Interviewer: The target is a c-type cytochrome from Hydrogenophaga sp.: MKTTAPLSLALLTALLAGPAAASWNLALDKDCLACHGTPPRGDAPTIERLAKRSEGLRGNEEKIRQEAQKLRSRHDAVAHSQLSQADAERLVRWLADGAK

The starting binder is an antibody Fv: VH: EVKLEESGGGLVQPGGSMKLSCVASGFNFGASNMNWVRQSPEKGLEWVAEILHKALKYGTHYAESVKGRFTISRDDSKSSVYLQMNNLRPEDTGIYYCTRLGPSGRDYWGQGTLVTVSA VL: DIVLTQSPASLAVSLGQRATISCRASESVKVGPFYLVNWFQQKPGQPPKLLIYSNSKLRSGVPARFSGSGSGTDFSLNIHPMEEDDIAMYFCQQLKAIPTTFGGGTKLEIK

Structure prediction before any mutation:
């Protein structure tokens, strides 16, 4: 099997990394790293710990949707409540996939 | 429009005390971690203190150079953050900025208030 | 603490040319794929103004002639083309570690 960096294989590799990179950008844009960085602020978990906590959701879109609704309903951080449902689902799915 | 307005600076003798205030508007203050950053010709920009928002239990952090002498506090009902400075030293002289800092491009800075510690 | 070393301390650049300011971190400033390095412009009597965040991301409203780049521990702010309005002090900042720290600054002038 060839491992190449031509545009077609880079496109497949970028597709596998692209959704992850887009989700990291979404986390940055939605200010998640203000509290969930390294080191995190207060008792907020790191992104890595959130990913481990979310492993059981992997591939389960209904549970991902439900977890995203819970995230948006939390009163402990305004950044969570200001997420759209679509963005919250994208972030939860990304965490369930290991935050890669 | 985001606005951070510092007050309370002035001239003080070494060993003295001073309290800085900062009033915020135009953003969600209650969900923001707030900071003081000072600037002097000798040391440049230097972070001084941080107070976390309510959901992070108002935790505080201090630069080693001010620990034990300075206390950061906040009053969310007044959208205000404070810096109580005790046992002031000449090296504490500088412009003190009230700030909201972060990695996502949402920084806010006040105009600053000058603190001069001189005999 | 993470030490940020800026160079040069002072730089004079002709109008229309490229100004390059360097910032070196004493240890990693990476979180995920991002280098948490900000760049600020400061004019006399004003607070610092954020230009670039997360190494390479342009803050809304900042002219596209400002750009940031770098990897590892070496970062640069570029201004191209240089304009009179760009005469100022420039500072880098890291937000990976507590405490957040700043570079010593670079004074940018017209040659």
């Amino acid at each position: 099997m060839k491992t190449t960096a031509p545009l077609s294989l880079a496109l497949l590799t970028a597709l596998l990394a692209g959704p992850a990179a887009a989700s990291w950008n979404l986390a940055l844009d939605k200010d998640c790293l203000a509290c969930h960085g390294t080191p995190p602020r207060g008792d907020a978990p790191t992104i890595e710990r959130l990913a481990k906590r979310s492993e059981g959701l992997r591939g389960n879109e209904e549970k991902i949707r439900q977890e995203a609704q819970k995230l948006r309903s939390r009163h402990d951080a305004v950044a969570h409540s200001q997420l759209s449902q679509a963005d919250a689902e994208r972030l939860v799915r990304w965490l369930a996939d290991g935050a890669k | 429009e985001v606005k951070l307005e510092e007050s309370g600076g002035g001239l003080v003798q070494p060993g003295g005390s001073m309290k800085l205030s900062c009033v915020a508007s135009g953003f969600n203050f209650g969900a923001s971690n707030m900071n003081w950053v000072r600037q002097s010709p000798e040391k440049g920009l230097e972070w001084v203190a941080e107070i976390l928002h309510k959901a992070l239990k108002y935790g505080t952090h201090y630069a080693e150079s001010v620990k034990g002498r300075f206390t950061i506090s906040r009053d969310d009902s007044k959208s205000s953050v404070y810096l109580q400075m005790n046992n002031l030293r000449p090296e504490d002289t500088g412009i003190y900025y009230c700030t909201r800092l972060g990695p996502s491009g949402r920084d806010y800075w006040g105009q600053g208030t000058l603190v001069t510690v001189s005999a | 603490d993470i030490v940020l070393t800026q160079s040069p301390a002072s730089l004079a650049v002709s109008l229309g040319q490229r100004a390059t300011i360097s910032c070196r971190a004493s240890e990693s400033v990476k979180v995920g794929p991002f280098y948490l390095v900000n760049w600020f412009q400061q004019k006399p009597g004003q607070p610092p103004k954020l230009l670039i965040y997360s190494n390479s991301k342009l803050r809304s409203g900042v002219p596209a002639r400002f750009s940031g780049s770098g990897s590892g521990t070496d970062f640069s702010l570029n201004i191209h083309p240089m304009e009179e309005d760009d005469i100022a002090m420039y500072f880098c900042q890291q937000l990976k570690a507590i405490p957040t720290t700043f570079g010593g600054g670079t004074k940018l002038e017209i040659k």

Where does it sit?

Designer: It covers a hydrophobic patch around W24, L28 and L33, the charged loop residues D31, R41 and D43, and the stretch from D76 to Q82. All structures and binding effects here are computed, not measured. Numbering is sequential along each chain; binder residues carry VH or VL, and the rest are the target's.

Interviewer: What happens in the first trial, VH S104→P + VH R106→Q + VL F34→T?

Designer: Computed binding goes down. Hydrogen bonds to D31 and the D29 backbone disappear, and threonine keeps only L28 where the VL F34 ring also covered W24, N25 and L33. The pose shifts, breaking the salt bridge between VH R100 and D31.

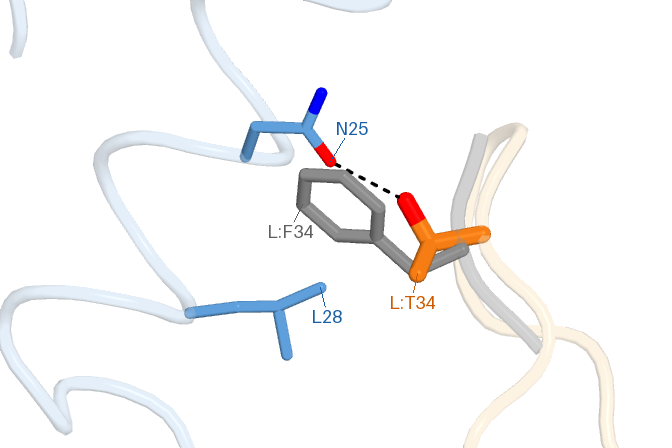
VL F34→T near N25 and L28, with the old binder overlaid on the new pose, the old side chain gray, the new orange and target residues blue. These views use one predicted model apiece and draw its polar contacts as dashes; the text counts only contacts that most of the models share.

Interviewer: And VH K57→H + VL I98→W?

Designer: Predicted binding is about unchanged. A hydrogen bond replaces the salt bridge to D43, while tryptophan lies against P39 and R41 as isoleucine did. The parent sequence stays.

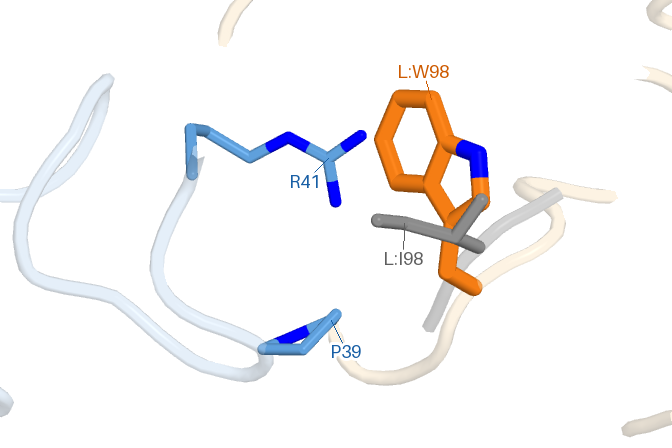
VL I98→W beside P39 and R41.

Interviewer: What about VH N28→T + VH N33→L + VH R106→K?

Designer: The predicted effect is positive, and this becomes the parent sequence. Threonine trades contact with V78 for packing and a hydrogen bond at Q82. Leucine settles against A34 and C35, which asparagine only grazed, and lysine preserves the bond to the D29 backbone. No swap can be credited alone.

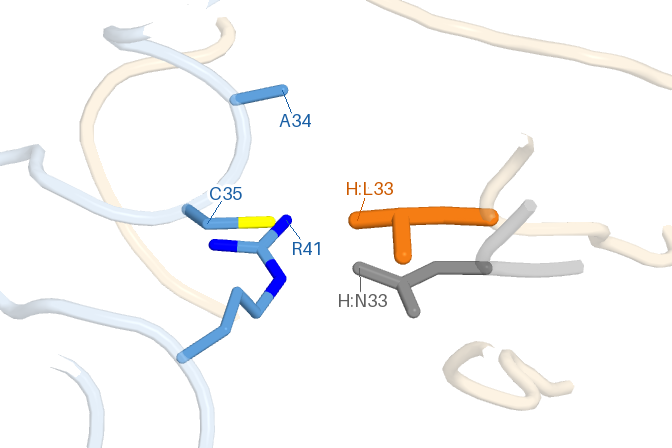
VH N33→L beside A34, C35 and R41.

Interviewer: How does VL L36→F + VL T100→I fare?

Designer: Computed binding goes up, and both swaps carry forward. Phenylalanine reaches the target's L28 and L33, where leucine had no lasting contact, while isoleucine merely brushes R41. Fuller coverage of the hydrophobic patch is a plausible reason.

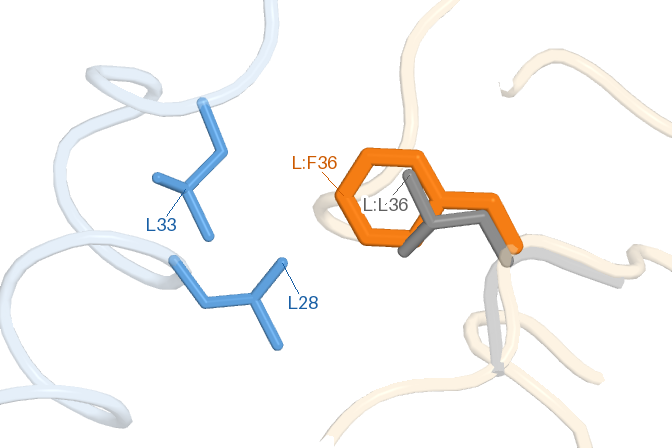
VL L36→F beside the target's L28 and L33.

Interviewer: What does VH H53→V + VH K54→R do?

Designer: The pair is predicted to stabilize the complex and joins the parent sequence. Arginine rests against D76, which lysine hardly reached, and neighbouring VH A55 gains contact there too. Valine gives up histidine's faint touch on C35, so any contribution from it may be indirect.

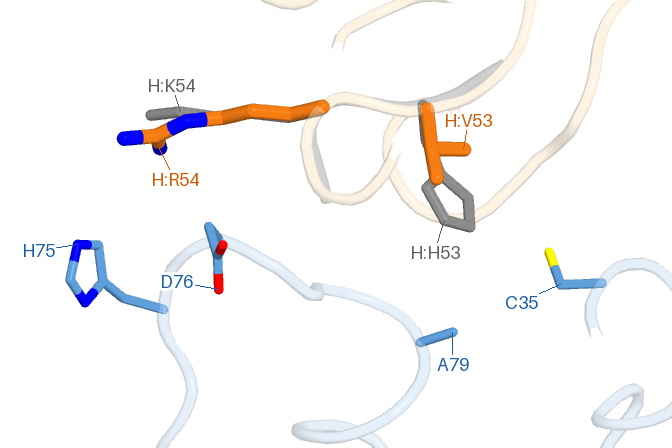
VH H53→V + VH K54→R near C35, H75, D76 and A79.

Interviewer: And VH R54→K + VH A55→S?

Designer: The predicted effect is roughly neutral, so neither is kept. Lysine largely lets go of D76, but serine retains the backbone hydrogen bond to D76 and the packing against D76 and A77. Arginine's contact therefore seems dispensable here.

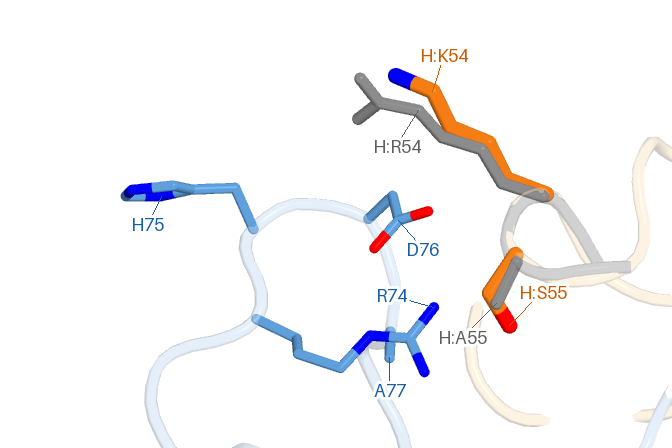
VH R54→K + VH A55→S near R74, H75, D76 and A77.

Interviewer: What comes of VH A31→V + VH A55→W + VL I98→Y?

Designer: This variant is expected to be a weaker binder. Valine keeps alanine's contacts and tyrosine adds a hydrogen bond to R41, but the backbone bond to D76 goes, and VH L33 leaves A34 and C35. Bulky tryptophan may prevent the close approach that alanine and serine allow.

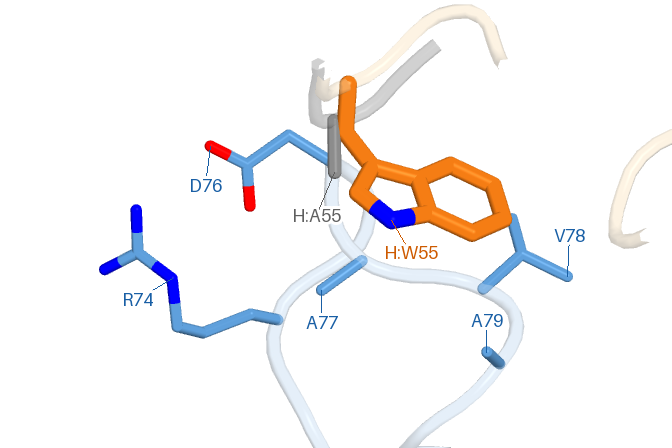
VH A55→W near R74, D76, A77, V78 and A79.

Interviewer: How about VH G30→K + VH L33→F + VL F34→L?

Designer: The predicted effect is negative. Lysine gains packing on V78 and the new phenylalanine on R41, but VL L34 holds only L28, losing W24, N25 and L33. Leucine probably cannot match the ring's broad face, though the backbone bond from VH A55 to D76 also disappears.

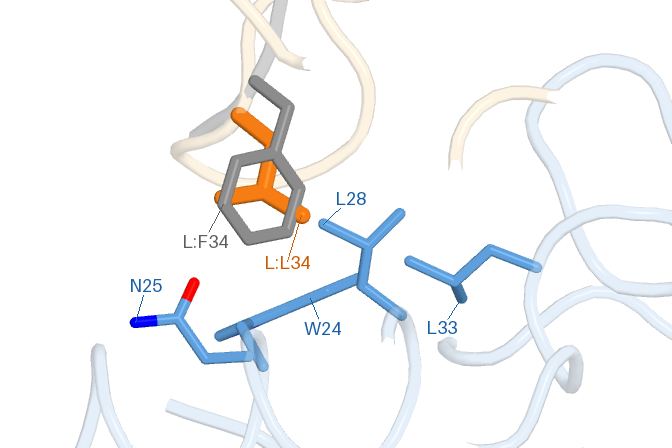
VL F34→L near the target's W24, N25, L28 and L33.

Interviewer: And the trial of VH L33→D + VH S104→L + VL K57→R?

Designer: Computed binding goes down sharply. The binder cannot be placed reliably, so there are no new contacts to interpret. Possibly aspartate puts a charge where leucine met A34 and C35, while VH L104 lacks a hydroxyl to offer D31.

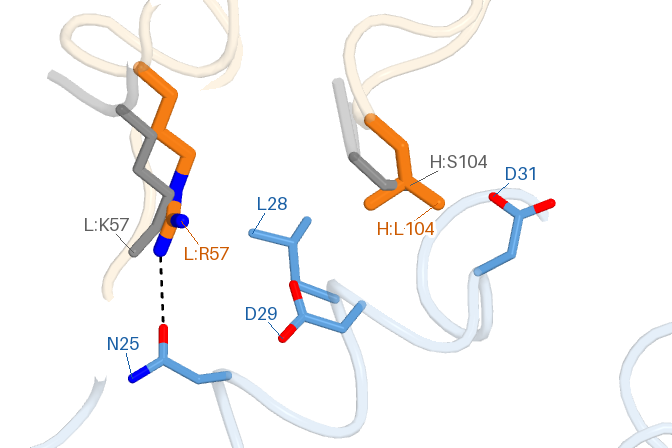
VH S104→L + VL K57→R with N25, L28, D29 and D31.

Interviewer: What happens with VH L33→N + VL I98→L?

Designer: Computed binding holds about level, and the parent sequence stays. Asparagine only skims A34 and C35, while leucine takes over isoleucine's contact with R41. This suggests that VH L33 was not the main source of the earlier gain.

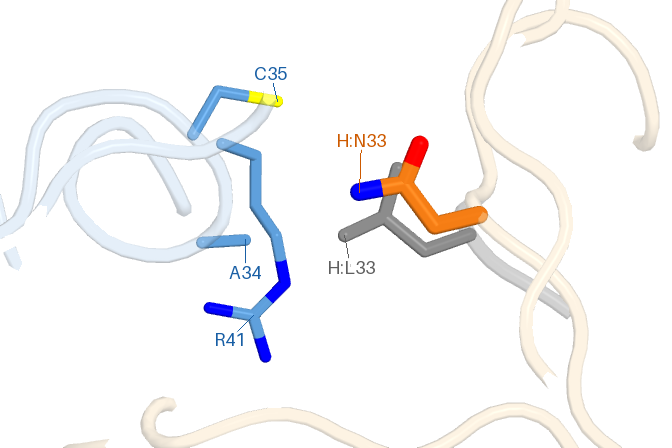
VH L33→N beside A34, C35 and R41.

Interviewer: And VH A31→T + VL P33→V?

Designer: Together they are predicted to destabilize the complex. Valine still meets W24, but threonine keeps V78 without A79, and VH T28 stops packing against Q82. Small alanine may fit this helix more easily, although losing proline's rigidity could also matter.

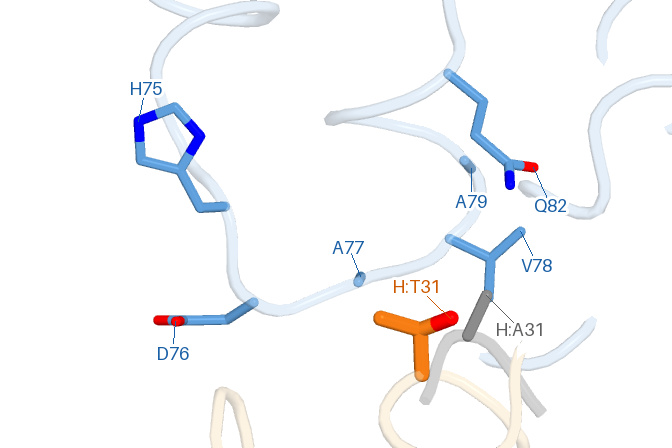
VH A31→T near V78, A79 and Q82.

Interviewer: What about VL S54→H + VL K96→L?

Designer: The result is expected to be a weaker binder. Histidine gains packing on L28, and VL L96 makes a backbone hydrogen bond with R41. However, VL F36 loses L28 and VL V31 loses G37, so the new contacts may displace more useful ones.

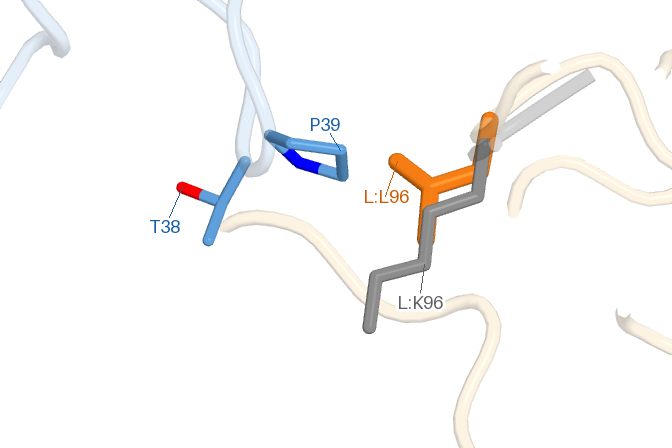
VL K96→L beside T38 and P39.

Interviewer: How does VL P33→F + VL F34→V + VL F36→W turn out?

Designer: Computed binding goes down. VL F33 still meets W24, but valine scarcely reaches the hydrophobic patch, and tryptophan exchanges L28 for G37. Larger neighbours apparently cannot replace the VL F34 ring.

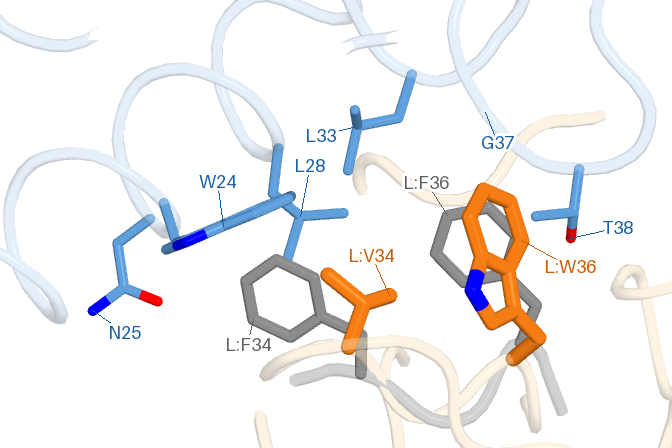
VL F34→V + VL F36→W near the target's W24, N25, L28, L33, G37 and T38.

Interviewer: And VH L52→D + VL F34→T?

Designer: Here the predicted effect is negative. Threonine has no persistent contact with the patch that phenylalanine covered. Aspartate lies against R41 as leucine did, forming no salt bridge despite the opposite charge, and the bridge from VH K57 to D43 is lost.

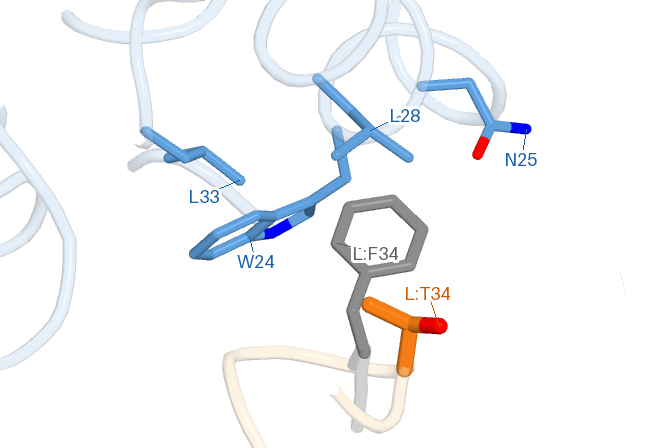
VL F34→T near the target's W24, N25, L28 and L33.

Interviewer: What follows from VH L33→F + VH R54→K + VL F36→L?

Designer: These swaps are predicted to destabilize the complex. Phenylalanine keeps A34 and C35 and adds R41, and lysine stays against D76. The clearest loss is at VL 36, where leucine leaves the target's L28 and L33, again suggesting that the ring's reach matters.

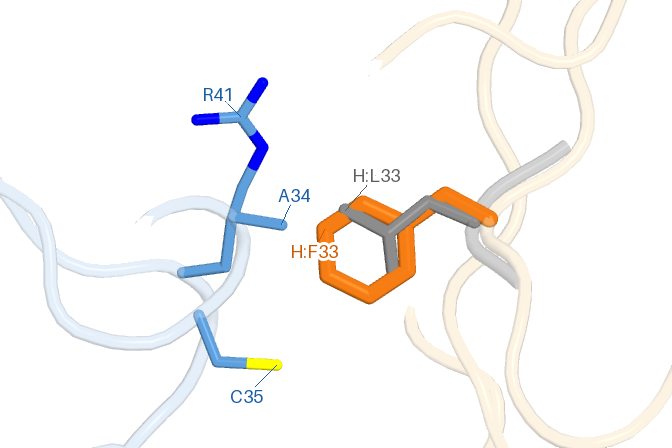
VH L33→F beside A34, C35 and R41.

Interviewer: And VH T28→N + VH V53→S + VL F34→L?

Designer: That design is expected to be a much weaker binder. Asparagine loses the hydrogen bond and packing at Q82, and leucine keeps W24 and L28 without N25 or L33. Serine, like valine, makes no stable contact. VH L33 also leaves A34 and C35, so losses across the site may add up.

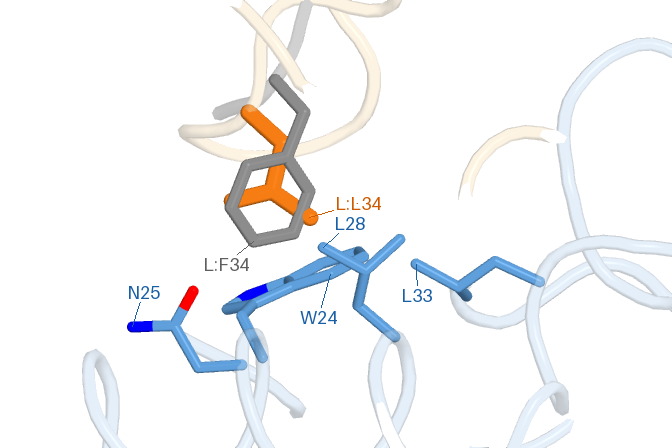
VL F34→L beside the target's W24, N25, L28 and L33.

Interviewer: Which design comes out best overall?

Designer: The one carrying VH N28→T + VH N33→L + VH H53→V + VH K54→R + VH R106→K + VL L36→F + VL T100→I. Its interface is confidently modelled, and it is expected to be a far stronger binder than the start.

Its sequence is: VH: EVKLEESGGGLVQPGGSMKLSCVASGFTFGASLMNWVRQSPEKGLEWVAEILVRALKYGTHYAESVKGRFTISRDDSKSSVYLQMNNLRPEDTGIYYCTRLGPSGKDYWGQGTLVTVSA VL: DIVLTQSPASLAVSLGQRATISCRASESVKVGPFYFVNWFQQKPGQPPKLLIYSNSKLRSGVPARFSGSGSGTDFSLNIHPMEEDDIAMYFCQQLKAIPITFGGGTKLEIK

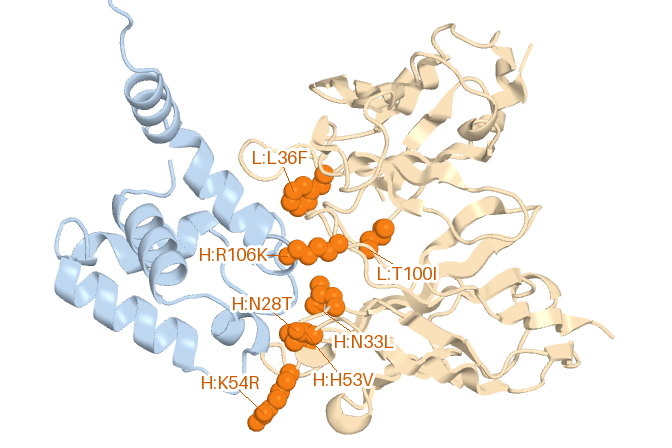
The whole final complex, with the target pale blue, the binder pale orange and side chains that differ from the start as orange spheres.

Interviewer: So what does this target want from a binder?

Designer: The swaps came in groups, so individual preferences are inferences. The predictions favor phenylalanines at VL 34 and VL 36 over the hydrophobic patch, VH T28 hydrogen-bonding to Q82, and small side chains at VH 31 and VH 55 along D76 to A79. They favor keeping the polar anchors: VH E50 with R41, VH R100 and VH S104 with D31, and a positive or hydrogen-bonding side chain at VH 57 for D43. VL 98 appears to accept several hydrophobic residues, and VH 33 leucine or asparagine. They argue against bulk at VH 55, aspartate at VH 33 or VH 52, losing the VH S104 hydroxyl and, most consistently, shrinking VL F34.